User: The target is a cystatin domain-containing protein from Kalanchoe fedtschenkoi.

Target sequence: MNFKAQFILFLSLFARYVSGYIQDEKLDLNDVPKWIRIKNLQDPHVLTIARFAISQFDMETGSKLRFINVVTGYRQIIEGMNYRLIIRAEDCRAHTATNYEAFVYEQDAKQYKHLMYFRKALDDNSQE

Starting nanobody sequence: QVQLQESGGGLVQAGGSLRLSCAASGNIVGIFSAGWYRQAPGKERELVAGIVGFSRIKYADSVKGRFTISRDNAKNTVYLQMNSLKPEDTAVYYCAVLVYLRDRPFENELYWGQGTQVTVSS

Folding the sequences together gives this model.
Amino acid sequence: MNFKAQFILFLSLFARYVSGYIQDEKLDLNDVPKWIRIKNLQDPHVLTIARFAISQFDMETGSKLRFINVVTGYRQIIEGMNYRLIIRAEDCRAHTATNYEAFVYEQDAKQYKHLMYFRKALDDNSQE
Amino acid sequence: QVQLQESGGGLVQAGGSLRLSCAASGNIVGIFSAGWYRQAPGKERELVAGIVGFSRIKYADSVKGRFTISRDNAKNTVYLQMNSLKPEDTAVYYCAVLVYLRDRPFENELYWGQGTQVTVSS
């Protein structure tokens, strides 16, 4: 496929998007991608997501958490990537390490991340 | 315990507009997908508009170009803008929202609104 053909294909997809959203004839509200367990919790990108979640939470709440490690996590492929991570971090004011749950959406094409949710993990979610 | 708050229905003259809203709250981390369904007397419930993710959208043929589904993820709210309304659009409209649950982190559950009446007079 030459460059001109690839460009024309791109314009065709864009025109469909602009003219009323992409019509998905197979749309099923229950068609949910599976969550995939993250095997390498030291993956540099996973660590980037975890540090983003802490940094965003600190900025929004005035807290000061120090990242320790990712305890476990899952990713879900949608039109980008959803991450659900259990992150161990120290509350620098309380001098206690606690597990936190973070839900982060990432859209790589726009270098965009959004913290959907961050809180202390429930006891049942902890696997220490 | 997810709650859906529907609003925006009512009586409108043909050619008019309404905006339906459906806000999800409670034991929810976020929304995966959402849709608006309608049911007229004596008819089966039908999908009017659905959205999965950010750009996977379907409209019923009868509403294309007149209705627009959208979502506000910060408010966990889904909207249906209904323009150029016709008497045939008269129905009870139901929102349906598939959510990520807080207490069951790897499960999704579909919740239905109680329905809101839309009546389009000629």

All structures and binding outcomes here are computed predictions, not measurements.

What does Tyr100→Ser do to the binder?

Reply: Tyr100, in CDR3, rests against target Trp35 and Phe103 and hydrogen-bonds to Gln76 and Asn82. With serine, computed binding goes down sharply. No reliable pose emerges, probably because serine is too short to reach those polar partners and lacks a ring for the aromatic ones. The starting nanobody remains the working design.

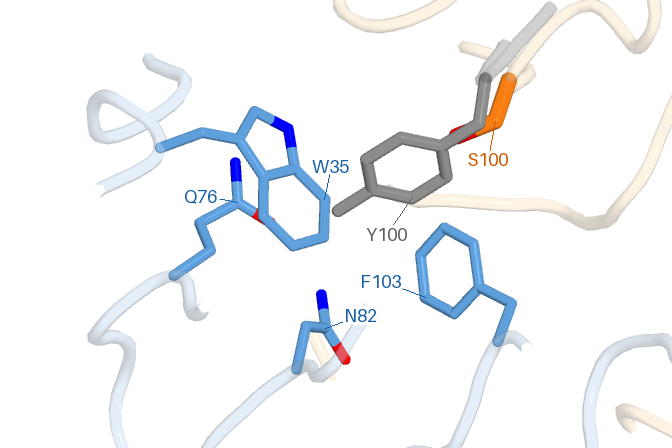
Tyr100→Ser is shown near target Trp35, Gln76, Asn82 and Phe103, with the old side chain gray, the new orange and the target blue. The close-ups each come from a single predicted structure, whose polar contacts are dashed; some don't hold up in repeat predictions, and the text doesn't count them.

User: What about Phe54→Ile/Pro105→Thr?

Reply: Phe54, in CDR2, touches target Tyr105 and bonds through its backbone to Glu79, while Pro105, in CDR3, lies against target Arg84. Predicted affinity increases, and this candidate becomes the working design. Ile54 makes a nonpolar contact with target Ile78, and Thr105 meets target Trp35 and Tyr74, with a backbone hydrogen bond to Trp35. Better packing may explain the gain, but neither replacement can be credited alone.

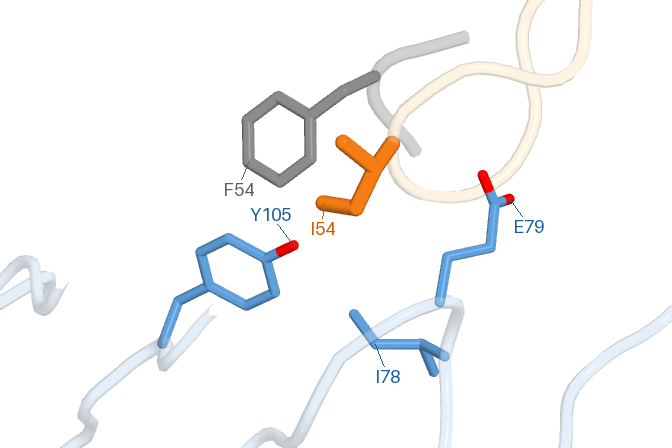
Phe54→Ile is shown with target Ile78, Glu79 and Tyr105.

User: How does Arg56→Tyr fare?

Reply: Arg56, in CDR2, forms salt bridges with target Asp24 and Asp31. The replacement brings a large predicted loss and is dropped. The complex cannot be placed with confidence, suggesting that this acidic stretch suits a flexible, positive side chain better than a neutral ring.

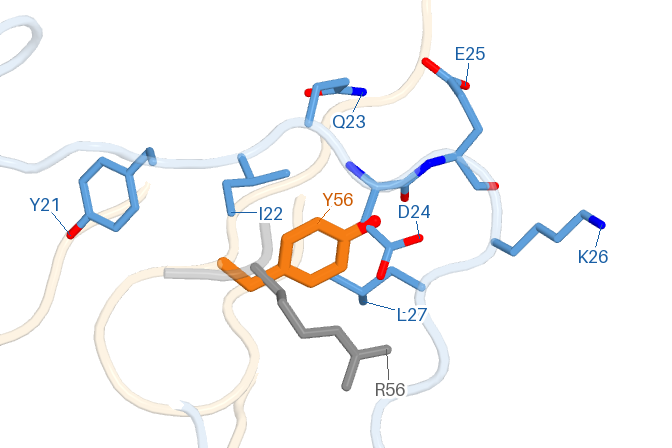
Arg56→Tyr is overlaid on the earlier pose beside target residues Tyr21 through Leu27.

User: And Gly35→Asp/Phe106→Asp?

Reply: Gly35, in CDR1, grazes target Leu29, and Phe106, in CDR3, leans on target Trp35. The pair is predicted to be very harmful and is not kept. There is no dependable pose to inspect. Burying negative charge against nonpolar residues is probably costly, though either replacement could be responsible.

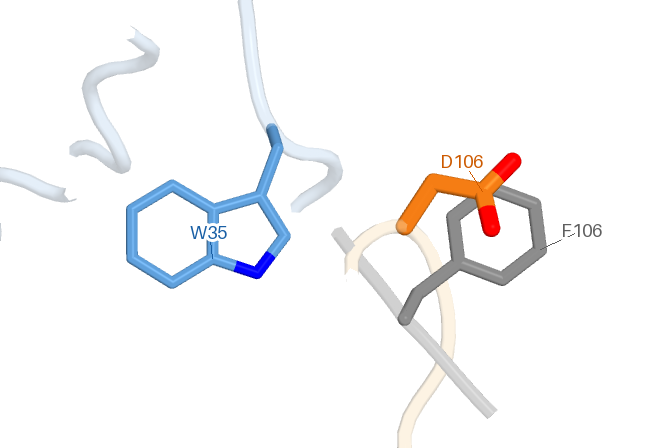
Phe106→Asp appears beside target Trp35.

User: What happens with Ser33→Met/Tyr100→Val?

Reply: Ser33, in CDR1, touches target Leu29 and hydrogen-bonds to its backbone. Tyr100 engages target Trp35, Gln76, Asn82 and Phe103. Predicted affinity decreases steeply, so the working design stands. The binding mode becomes uncertain. Losing tyrosine's ring and hydroxyl may be enough to explain this, and methionine's own effect cannot be separated.

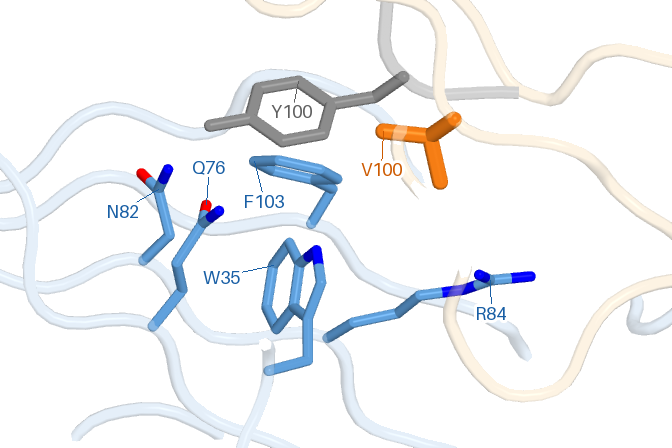
Tyr100→Val is shown among target Trp35, Gln76, Asn82, Arg84 and Phe103.

User: What does Ser55→Phe do?

Reply: Ser55, in CDR2, hydrogen-bonds to target Glu79 and pairs backbone to backbone with target Ile22. Computed binding goes down, and serine stays. Phenylalanine keeps the backbone pairing and lies against Ile22 and Glu79, but a ring is probably a poor substitute for a hydroxyl beside a carboxylate.

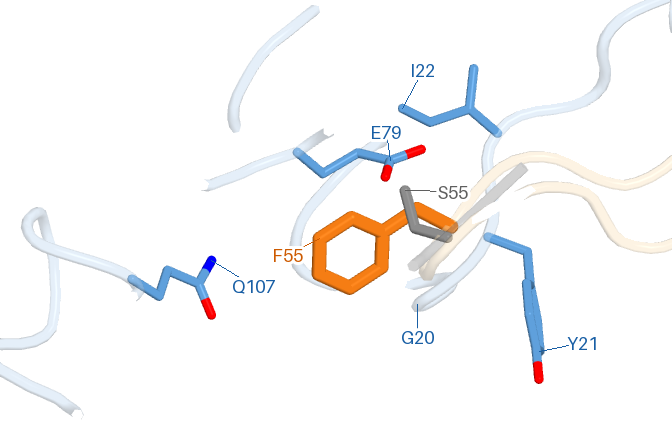
Ser55→Phe is shown near target Tyr21, Ile22, Glu79 and Gln107.

User: And Ser55→Gly?

Reply: This starts from the same serine, bonded to target Ile22 and Glu79. The result is a large predicted loss, so serine is again retained. Glycine only brushes Glu79, the Ile22 pairing disappears and the binder shifts. Both replacements here remove the hydroxyl, which points to its importance, and glycine may also loosen the loop.

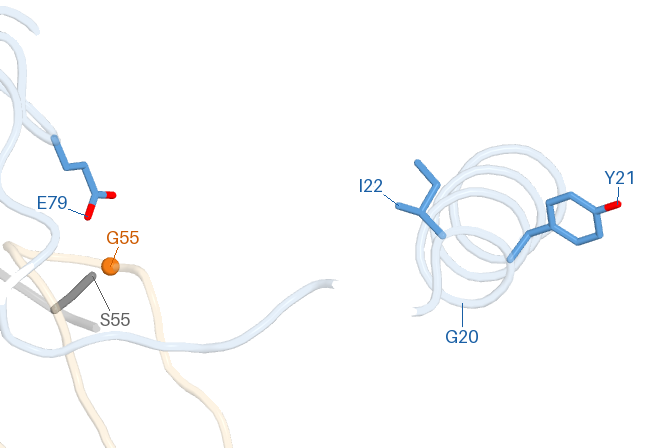
Ser55→Gly appears with target Gly20, Tyr21, Ile22 and Glu79.

User: How about Asp103→Gly?

Reply: Asp103, in CDR3, touches target Leu122 and sits near the similarly charged Glu101. Glycine is predicted to be helpful and joins the working design. Its backbone hydrogen-bonds to target Glu101, while the backbone of binder Arg104 bonds to target Glu128. Removing the repulsion between carboxylates probably lets the loop settle against the target.

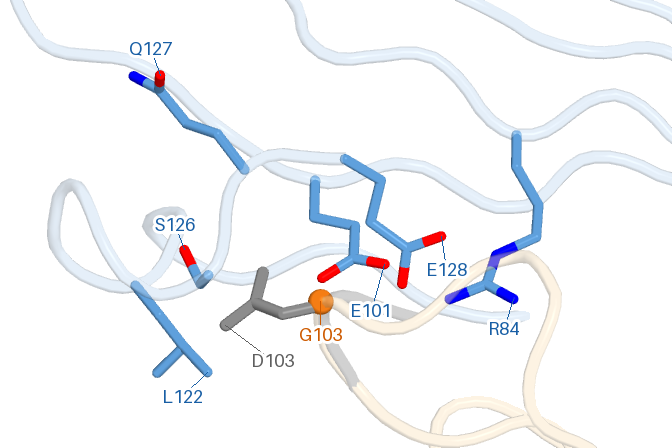
Asp103→Gly is shown with target Arg84, Glu101, Leu122 and Glu128.

User: What comes of Val29→Leu?

Reply: Val29, in CDR1, sits against target Phe103 and Tyr117. Computed binding goes down a long way, and valine stays. Leucine keeps both contacts and reaches target Arg84, while CDR2 loses its backbone pairing with target Ile22. The longer side chain may displace the binder, but the contacts do not clearly explain so large a loss.

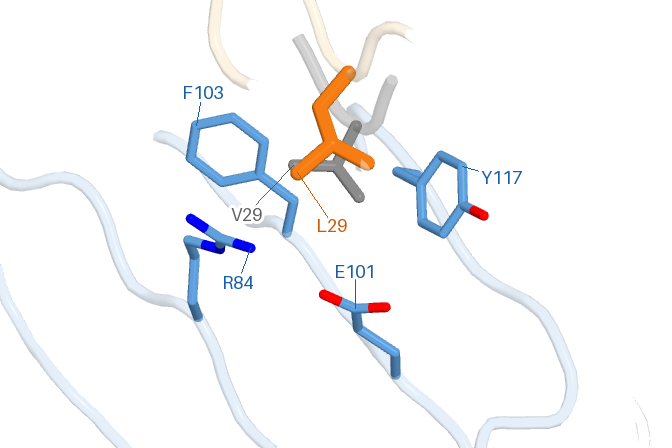
Val29→Leu appears beside target Arg84, Glu101, Phe103 and Tyr117.

User: What about Tyr100→Ile?

Reply: Tyr100 now contacts target Trp35, Gln76 and Phe103, with a hydrogen bond to Gln76. Isoleucine is predicted to be very harmful and is discarded. As in the serine and valine candidates, no trustworthy pose results. Hydrophobicity alone seems insufficient, so the site probably needs tyrosine's flat ring, its hydroxyl or both.

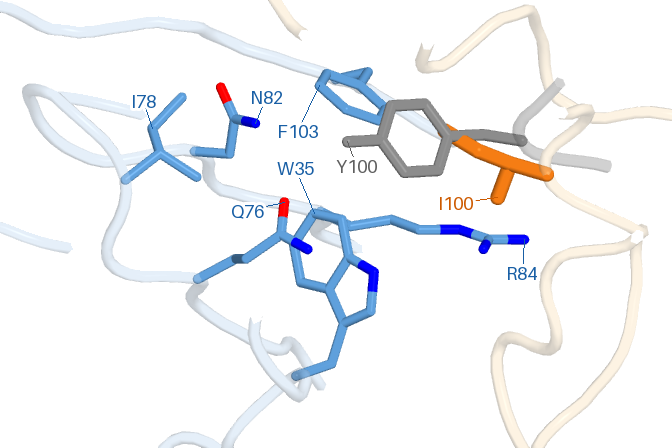
Tyr100→Ile is shown among target Trp35, Gln76, Ile78, Asn82, Arg84 and Phe103.

User: What does Thr105→Pro, restoring the starting residue, do?

Reply: Thr105 rests on target Trp35 and Tyr74 and hydrogen-bonds to Trp35 and Glu128. Predicted affinity is about unchanged, and the working design keeps threonine. Proline preserves the Tyr74 contact and the backbone bond to Trp35. This position's bonds to Glu128 vanish, as does CDR2's pairing with target Ile22, so these look dispensable. This hints that binder Ile54 drove the earlier gain, though the loop has since changed.

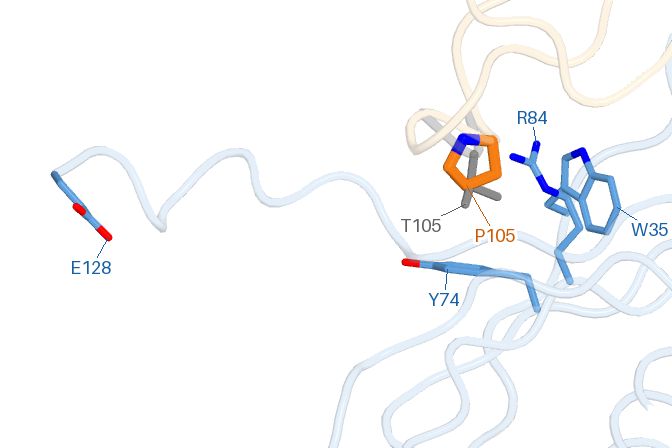
Thr105→Pro appears with target Trp35, Tyr74, Arg84 and Glu128.

User: How does Val29→Thr/Tyr59→Trp fare?

Reply: Val29 touches target Phe103 and Tyr117, and Tyr59, in CDR2, touches target Tyr21. Predicted affinity decreases, and neither replacement is kept. Thr29 retains the aromatic contacts and hydrogen-bonds to target Arg84, while Trp59 trades Tyr21 for a backbone bond to target Gln23. Binder Arg56 also loses its salt bridge to target Asp31. A polar group may suit the aromatic patch poorly, but the two effects are entangled.

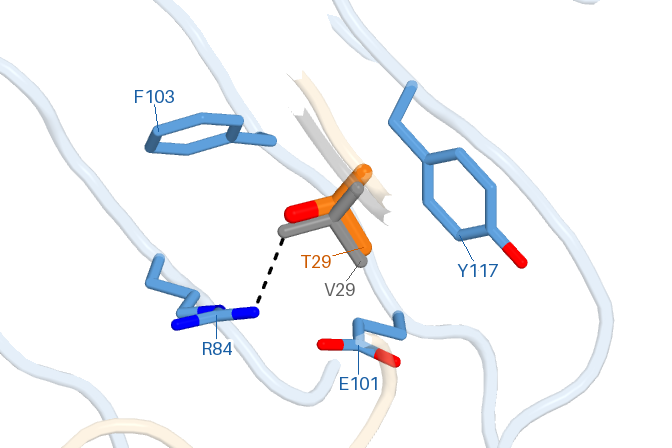
Val29→Thr is shown beside target Arg84, Glu101, Phe103 and Tyr117.

User: And Phe106→Pro?

Reply: Phe106 lies against target Trp35 and Tyr74. Computed binding goes up, making this candidate the working design. Proline holds both contacts and adds target Arg84. Nearby, binder Arg102 gains a salt bridge to target Glu101, and binder Gly103 a backbone bond to Arg84. Proline's rigid ring may steady CDR3 in a fitting shape while still offering a nonpolar surface.

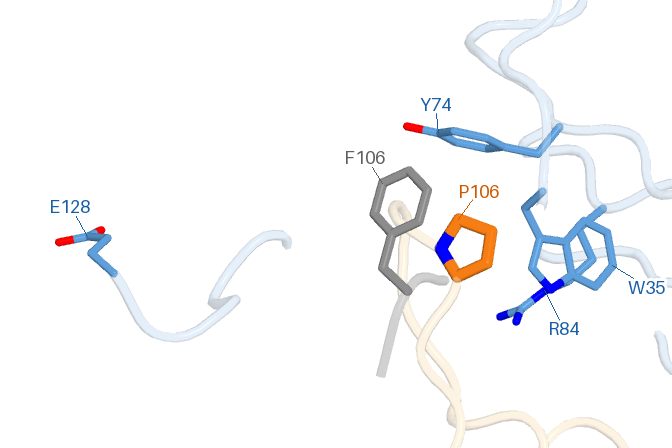
Phe106→Pro appears among target Trp35, Tyr74, Arg84 and Glu128.

User: What happens with Leu98→Pro?

Reply: Leu98, near the start of CDR3, contacts target Asn30 and Val32. There is a large predicted loss, so leucine remains. The binder finds no convincing placement. Proline lacks a backbone amide hydrogen and restricts the chain, so it may distort the strand leading into the loop.

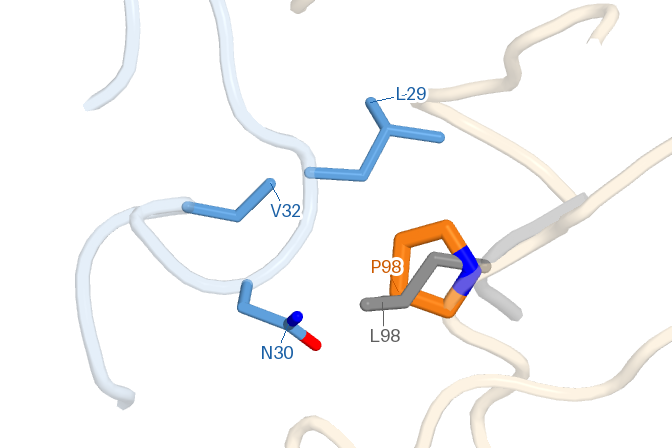
Leu98→Pro is shown with target Leu29, Asn30 and Val32.

User: What about Ile28→Leu?

Reply: Ile28, in CDR1, only skims target Tyr117. The replacement is predicted to be harmless, with no real gain, and is not adopted. Leucine makes the same faint contact, probably too peripheral for a change in branching to matter.

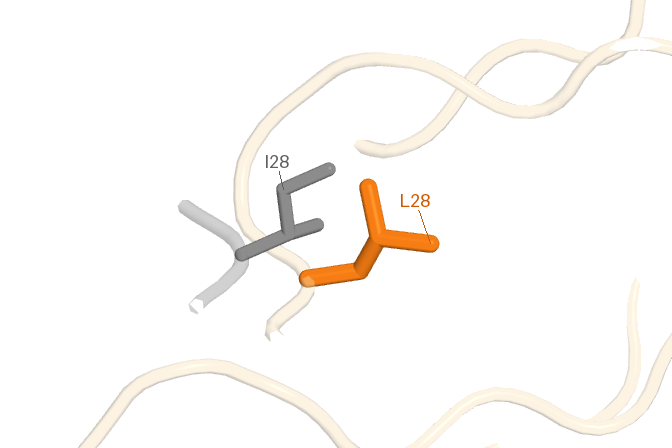
Ile28→Leu is shown with no target residue near enough to draw.

User: How does Arg104→Trp do?

Reply: Arg104, in CDR3, forms a salt bridge with target Asp124. Predicted affinity decreases greatly, and arginine is retained. Tryptophan spreads over target Thr72 to Tyr74 and Arg84 to Ile86, but the Asp124 bridge is gone, along with that between binder Arg102 and target Glu101. The broader packing apparently cannot repay the lost charge pairing and may pull the loop out of place.

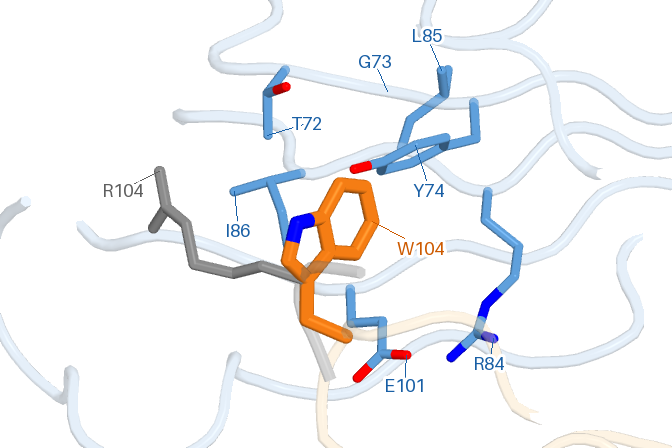
Arg104→Trp appears near target Thr72, Tyr74, Arg84, Ile86 and Glu101.

User: And Ala34→Gly/Leu98→Ala?

Reply: Ala34, in CDR1, scarcely reaches target Leu29, while Leu98 rests on target Asn30 and Val32. Computed binding holds about level, and the working design is unchanged. Both smaller residues touch the target only lightly, and binder Arg56 loses its bridge to target Asp31. New contacts, including binder Asn108 on target Val32, may compensate. Since alanine is tolerated here, proline's penalty at position 98 more likely comes from the backbone than from lost packing.

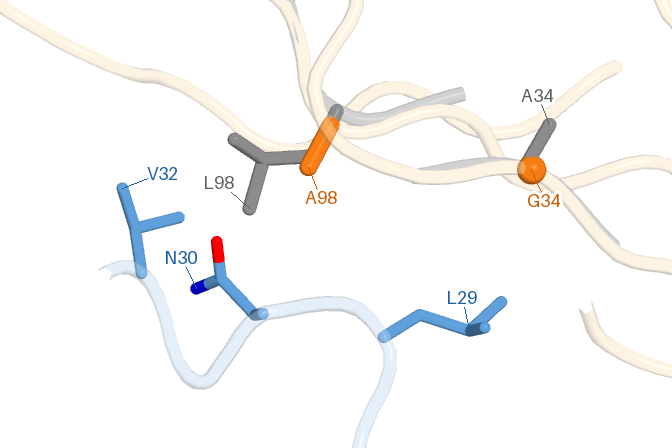
Ala34→Gly/Leu98→Ala is shown beside target Leu29, Asn30 and Val32.

User: Which design is best overall, and what does this target want?

Reply: The best carries Phe54→Ile/Asp103→Gly/Pro105→Thr/Phe106→Pro, a large predicted gain over the start.

Final sequence: QVQLQESGGGLVQAGGSLRLSCAASGNIVGIFSAGWYRQAPGKERELVAGIVGISRIKYADSVKGRFTISRDNAKNTVYLQMNSLKPEDTAVYYCAVLVYLRGRTPENELYWGQGTQVTVSS

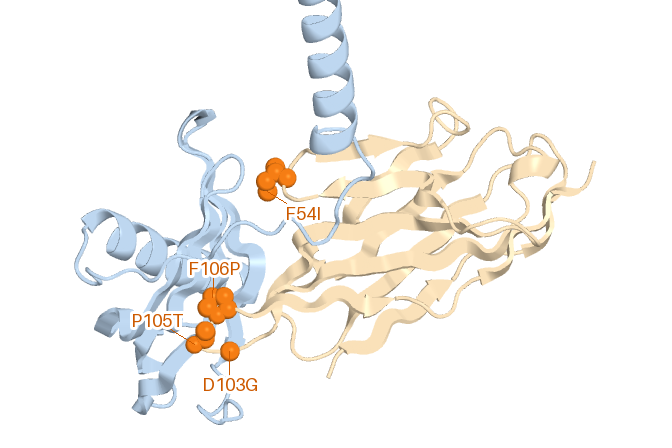
The final complex is shown with the target pale blue, the binder pale orange and the changed side chains as orange spheres.

The predictions favor tyrosine at binder position 100, set against target Trp35 and Phe103 and bonded to Gln76, and a compact valine at 29 against target Phe103 and Tyr117. In CDR2, they favor serine at 55 for target Glu79, arginine at 56 near the acidic stretch around target Asp31, and probably isoleucine at 54 beside target Ile78.

CDR3 fares best with glycine at 103, flanked by arginines that pair with target Glu101 and Asp124, and proline at 106 against target Trp35, Tyr74 and Arg84. Binder positions 28, 34 and 105 appear more forgiving, as does 98 if its backbone is undisturbed.

The predictions argue against negative charge near target Glu101 and possibly Trp35, proline at binder position 98, leucine at 29, glycine at 55, and bulky aromatic rings in place of the polar side chains at 55, 56 and 104, even where they add contact area.